The starting design is an antibody Fv modelled against a PadR family transcriptional regulator from a Chloroflexota bacterium.

Target: MSRSRLFSRPGASLTTSAFYILLSLSLQDRHGYDILKDVTLSSAGRVKVGPGTLYTTLKRLLDVGLIIEVEGRVDSERDDSRRRYYRLTGQGRAELAAELERMEHALKLARTRRARPAQ

Starting design: VH: EVQLQESGAELVRPGTSVKMSCKAAGYTFTDYDMGWVKQRPGHGLEWIGDIMTFVGEANYNEKFKGKATLTADTSSSTAYMQLSSLTSEDSALYYCARGLNGDAFGFEYWGQGTLVTVSA VL: DIVMTQSPASLSASVGETVTITCRASENIEDFLTWYQQKQGKSPQLLVYNADNLEEGVPSRFSGSGSGTQFSLKINSLQPEDFGSYYCQHMGDDTTTFGTGTKLEIK

Modelled complex:
């Protein structure tokens, strides 16, 4: 049964924004703008998460428990006292791992199909 | 303490260009976007554009595409705006303003403004 | 393309009164709405971010509310230092739009 919308329901698959946010947090706890900067740099500018999309996605990820807010690794600077830091949860790590496995499987299929003589 | 110091007032002729600066201090320049805002008497606040300082990419209000050019120099922690093909409509006070960090939106710190007067 | 319309454009009030300024967006902007105060001859100052979060150092007599297309800034017990101009702002992914402004004058 081919139903592309079955994969857009909550928890079925990650949106591009959600995936890159979780991937960024898999390395370390980060505050919002640090996540945005990391996503832009790590994708070589191919994926840009706008500020509005970032904030909305963070709220949703918090609500479903894929990330949590933590007390930051704030230095002594007063500006940093208002930053919210986020951490990937165990549930978030599991969701990221499942998504990476789907991507690896798709890549493997593509390479197999490209290497095959026409049949 | 966060400070945004803008360049001084400019008196310029129509058809010319002007480049103004916004020097940032008291924070890591590449951790925040820098916005630019126009204010004319009777016209309120008008967003021109902002620049992602860490990569130097800018987003523009469509009205200002071709008029304004935003750049940033990370080595000097300075943002720049150039206005081209000046007309009397460009006479205004121009602010630079630093965006909020990631999970809140708005301009938290503002420069003092650069007054541009376009006069024949 | 989002239009941000404030009302009233001008308001006269006495010290101690409570006032409400409204901001309407031409389309749903969720809670991506910011309020600024600008005193005469000064740069704007952020009051409220994300519709209802008070900026650090802003007196608690200020409060923001609303979501979607209709937003309000309420000022309880006006003080002499509260007179000036007020602007709402939407910040989206690609664009930012300021409201038309509200001038709050002493009666």

Numbering runs sequentially along each chain. Binder residues are marked VH or VL, and unmarked residues are the target's. VH sits against the helix carrying Tyr33 and Lys37 and reaches Arg82 through Tyr86, while VL covers the helix from Pro51 to Lys59. All structures and outcomes here are computed, and none has been measured.

Trial 1 combines VH Y109F with VL D31Y and F32Y. VH Tyr109 grazes Asp79 and Arg82, VL Asp31 forms a salt bridge with Lys59, and VL Phe32 rests on Tyr55 and Thr56. Predicted binding trails the running best, still the starting design, by a wide margin. The variant has no reliable pose. Losing the charge pair and crowding the helix with tyrosines could both contribute.

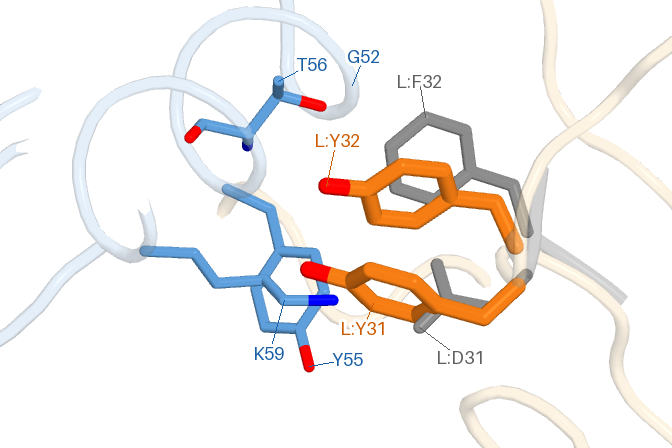
VL F32Y and D31Y, laid onto the earlier pose near Tyr55, Thr56 and Lys59, with old side chains gray, new ones orange and target residues blue. Each close-up shows one of several predicted models, with close polar atoms joined by dashes; only those that persist from model to model count as bonds in the text.

Trial 2 makes VH D33E and G102L. VH Asp33 hydrogen-bonds to and lies against Tyr33, while VH Gly102 brushes Gly32, Tyr33, Pro51 and Leu54. The computed affinity comes out behind. The placement is uncertain, but leucine may not fit, or the longer acid may overshoot Tyr33.

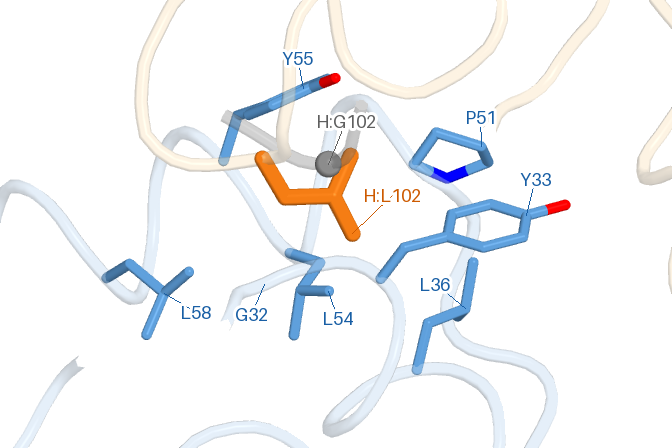
VH G102L among Gly32, Tyr33, Pro51 and Leu54.

Trial 3 pairs VH N101S and D103Y. VH Asn101 leans on Arg83, and VH Asp103 contacts Tyr55 and Arg84 and hydrogen-bonds to Tyr86. For predicted binding this is probably a neutral change, and it is not kept. The serine skims Gly32 and Tyr33, the tyrosine lies against Arg82 and Arg84, and the VH Gly102 backbone now bonds to Tyr86, perhaps compensating for the aspartate.

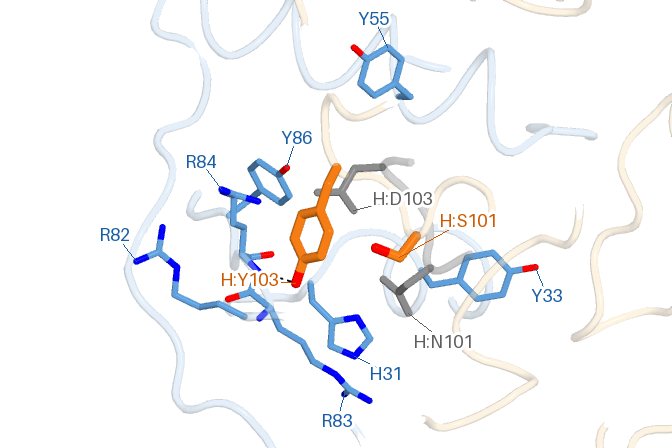
VH D103Y and N101S near Tyr33, Arg82, Arg83, Arg84 and Tyr86.

Trial 4 brings VH E57L, G102T and D103W. VH Glu57 pairs with Lys48, VH Gly102 sits near Gly32, and VH Asp103 bonds to Tyr86. Against the running best, the variant is predicted to lose heavily on binding. No dependable pose emerges. Both replacements of VH Gly102 accompany losses, suggesting little room there, though neither is tested alone.

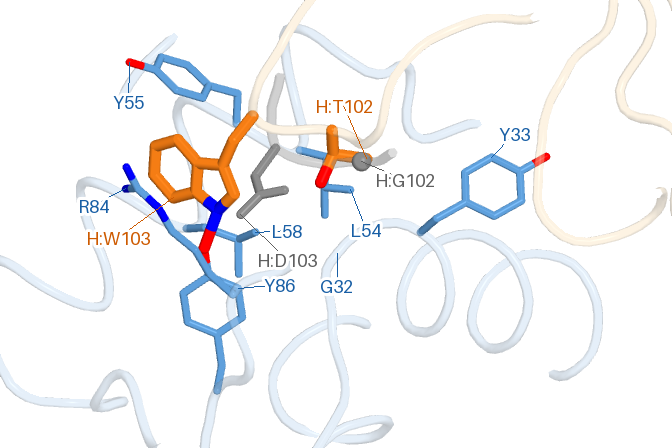
VH D103W and G102T near Gly32, Tyr55, Arg84 and Tyr86.

Trial 5 makes VH G26R and VL F32M. VH Gly26 just reaches Asp79, and VL Phe32 covers Tyr55 and Thr56. According to the prediction, the variant binds better, and it becomes the running best. The methionine keeps both contacts and adds Gly52, while VL Asp31 takes over a hydrogen bond to Tyr55 from VL Asn50. The arginine finds no lasting partner. A flexible chain may follow this helix better than a ring, though the swaps are not separated.

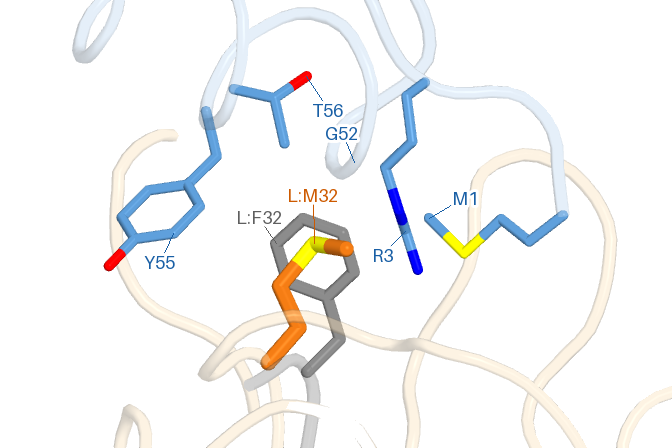
VL F32M beside Gly52, Tyr55 and Thr56.

Trial 6 pairs VH T28E and VL D93E. VH Thr28 grazes Arg78. VL Asp93 nestles against Gly50, Gly52 and Thr53, bonding to the Thr53 side chain and the backbone of Gly52 and Thr53. Modelled binding falls far short of the running best, and the pose is unresolved. Aspartate suits the exposed backbone NH groups at the start of a helix, and an extra methylene may spoil that geometry.

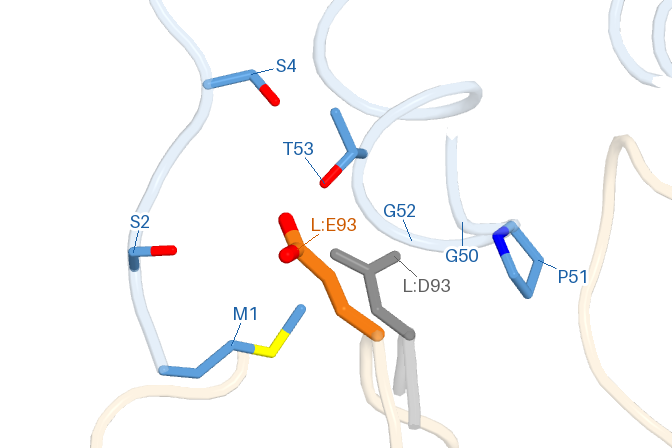
VL D93E, laid onto the earlier pose beside Gly50, Gly52 and Thr53.

Trial 7 makes VH Y32H and F105I. VH Tyr32 hydrogen-bonds to Arg83, and VH Phe105 lies over Pro51, Gly52 and Tyr55. The predicted affinity comes out ahead, so both swaps carry forward. The histidine only brushes Tyr33, Asp80 and Arg83, the isoleucine keeps Pro51 and Tyr55, and VH Arg98 gains a salt bridge with Asp80. The smaller side chains may let the loops settle closer.

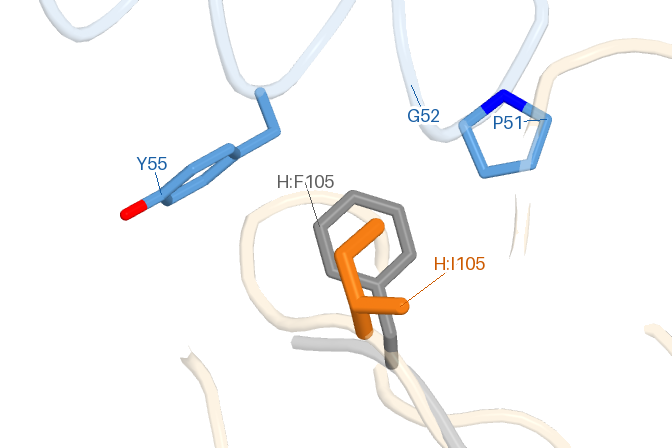
VH F105I beside Pro51, Gly52 and Tyr55.

Trial 8 tries VH E57T and A104S. VH Glu57 pairs with Lys48, and VH Ala104 skims Tyr55. The computed effect on binding is about neutral, so the running best stands. The serine also skims Tyr55 and the threonine holds no contact, while VL Tyr49 leaves Arg82 and VL Glu56 leaves Ser81. These contacts seem to contribute little.

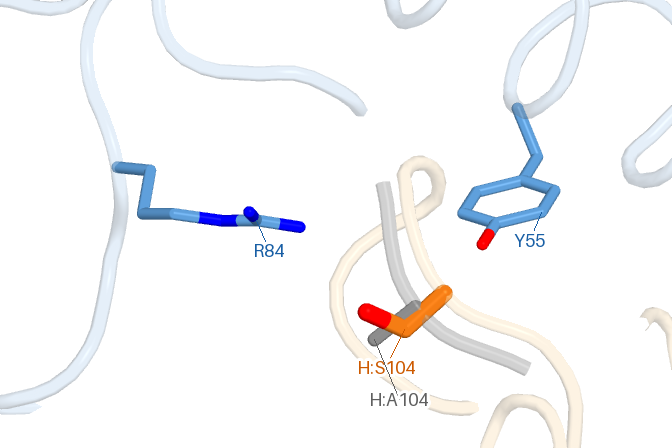
VH A104S near Tyr55 and Arg84.

Trial 9 joins VH E57T with G99P. VH Glu57 still bridges to Lys48, and VH Gly99 has no regular partner. Against the running best, the pair likely ties on predicted binding and is set aside. Neither new residue engages the target, and VL Tyr49 again leaves Arg82. The second tie suggests that this Lys48 bridge is dispensable.

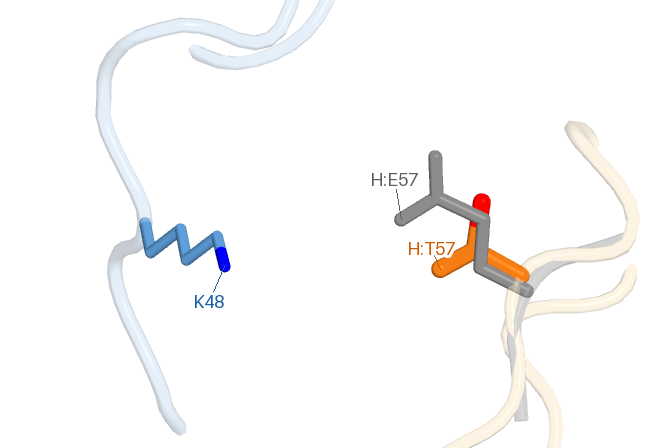
VH E57T near Lys48.

Trial 10 combines VH E57T, L100M and A104S. VH Glu57 pairs with Lys48, VH Leu100 rests on Arg82, and VH Ala104 grazes Tyr55. The model has this variant binding better than the running best, and all three swaps are kept. Since the other two tied in trial 8, L100M appears to make the difference in this background. Yet the methionine makes no persistent contact, and packing around Arg82 thins. VL Glu30 gains a salt bridge with Arg5, hinting at an indirect shift in pose.

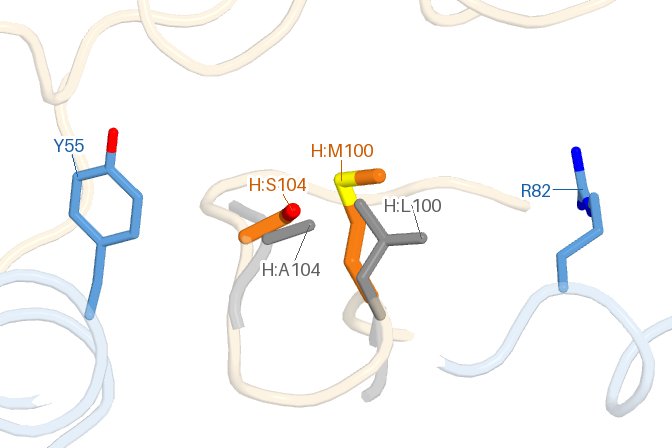
VH A104S and L100M near Tyr55 and Arg82.

Trial 11 makes VH I105W and VL M91Y. Both old residues touch Pro51, and VH Ile105 also touches Tyr55. Predicted binding lags far behind the running best. Both rings reach Pro51, but the tryptophan misses Tyr55. Together they probably overfill the space around the proline.

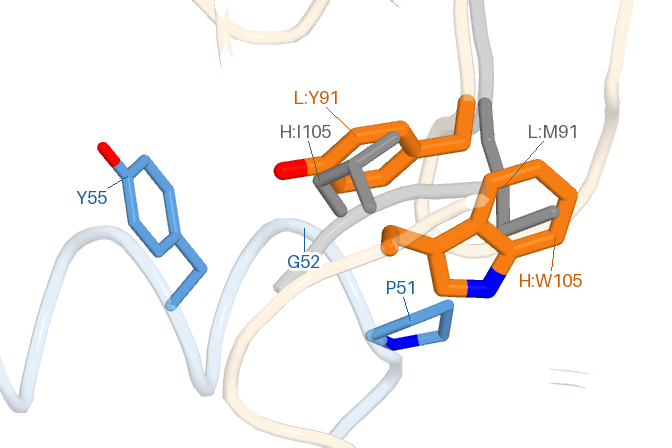
VH I105W and VL M91Y around Pro51, Gly52 and Tyr55.

Trial 12 pairs VH D31S and I105V. VH Asp31 bridges Lys37 and Arg83, and VH Ile105 sits on Pro51 and Tyr55. The expected affinity comes out behind. The serine loses the salt bridges and the valine only grazes its neighbours, so missing charge, looser packing or both may be responsible.

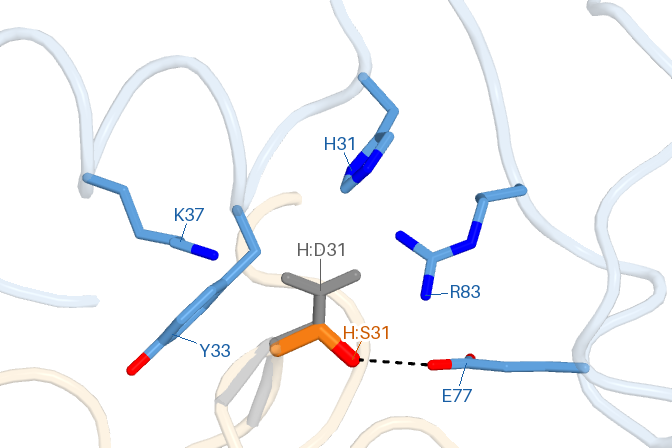
VH D31S near Tyr33, Lys37 and Arg83.

Trial 13 makes VH Y109H and VL G92V. VH Tyr109 lies against and bonds to Asp79, while VL Gly92 brushes Pro51 and Gly52. By the model, this is probably a weaker binder, and it is dropped. The histidine leaves Asp79, the valine meets Met1, and VL Glu30 loses Arg5. Despite new contacts elsewhere, VL Asp93 loses Gly50 and its bond to the Gly52 backbone, perhaps because the valine displaces the loop.

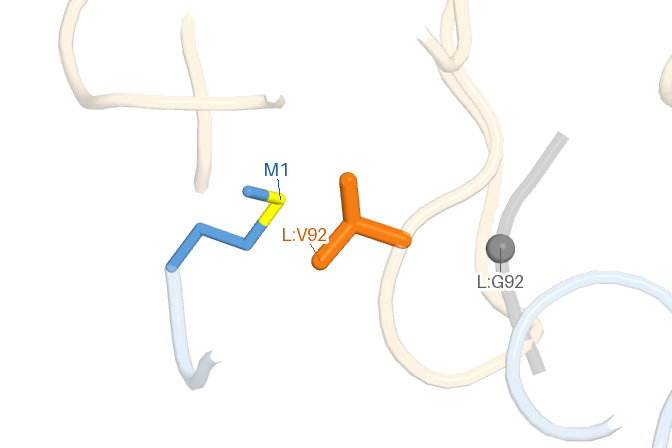
VL G92V beside Met1.

Trial 14 pairs VH F54Q and D103E. VH Phe54 spreads over Tyr33, Leu36, Lys37, Thr40 and Leu41, and VH Asp103 bonds to Tyr86. Against the running best, the pair is predicted to lose on binding. The glutamine holds only Lys37, although VH Val55 picks up Thr40 and Leu41. The glutamate still touches Tyr86 but bonds to the Gly32 backbone, and VH Ile105 loses Tyr55. Reduced hydrophobic cover is a plausible cause.

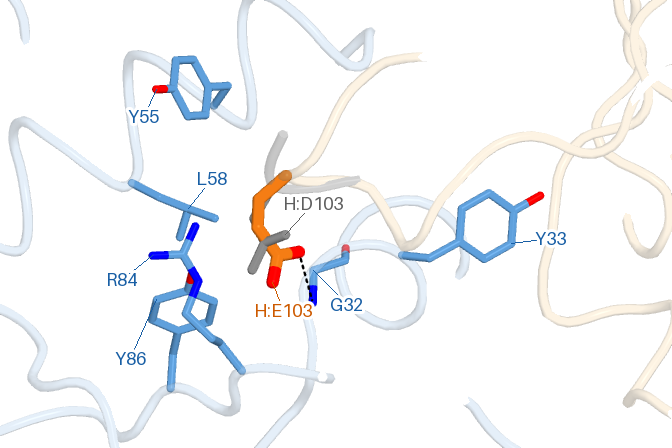
VH D103E near Gly32, Tyr55 and Tyr86.

The best design overall comes from trial 10 and carries VH G26R, Y32H, E57T, L100M, A104S and F105I, plus VL F32M. It is predicted to bind far better than the start, with moderate confidence in the modelled interface.

Final design: VH: EVQLQESGAELVRPGTSVKMSCKAARYTFTDHDMGWVKQRPGHGLEWIGDIMTFVGTANYNEKFKGKATLTADTSSSTAYMQLSSLTSEDSALYYCARGMNGDSIGFEYWGQGTLVTVSA VL: DIVMTQSPASLSASVGETVTITCRASENIEDMLTWYQQKQGKSPQLLVYNADNLEEGVPSRFSGSGSGTQFSLKINSLQPEDFGSYYCQHMGDDTTTFGTGTKLEIK

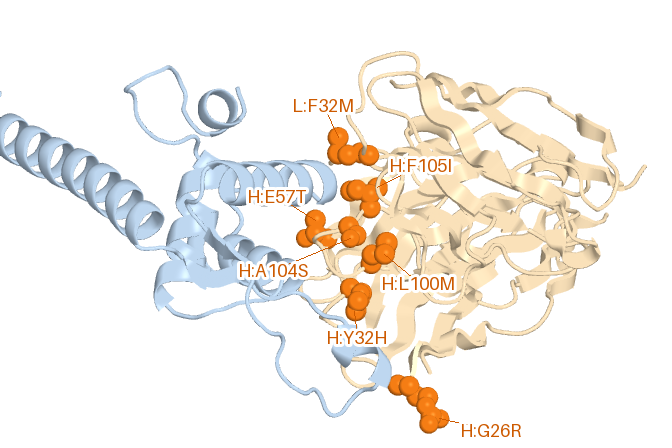
The final complex, with the target pale blue, the binder pale orange and the changed side chains as orange spheres.

The predictions favor hydrophobic contact with two target helices, although grouped swaps leave individual credit uncertain. The helix from Tyr33 to Leu41 suits an aromatic such as VH Phe54. The surface from Pro51 to Thr56 suits medium-sized nonpolar chains: isoleucine at VH 105 and methionine at VL 32 and 91.

Around these, the predictions favor acids facing basic residues: VH Asp31 at Lys37 and Arg83, VL Asp31 at Lys59, and VL Glu30 at Arg5 and Arg60. They also favor short aspartates at VL 93, by Gly52 and Thr53, and at VH 33, by Tyr33, along with VH Tyr109 at Asp79. VH 57 can do without its charge. The changes to avoid appear to be large rings around Pro51, longer acids at VH 33 and VL 93, and added bulk at VH Gly102 or VL Gly92.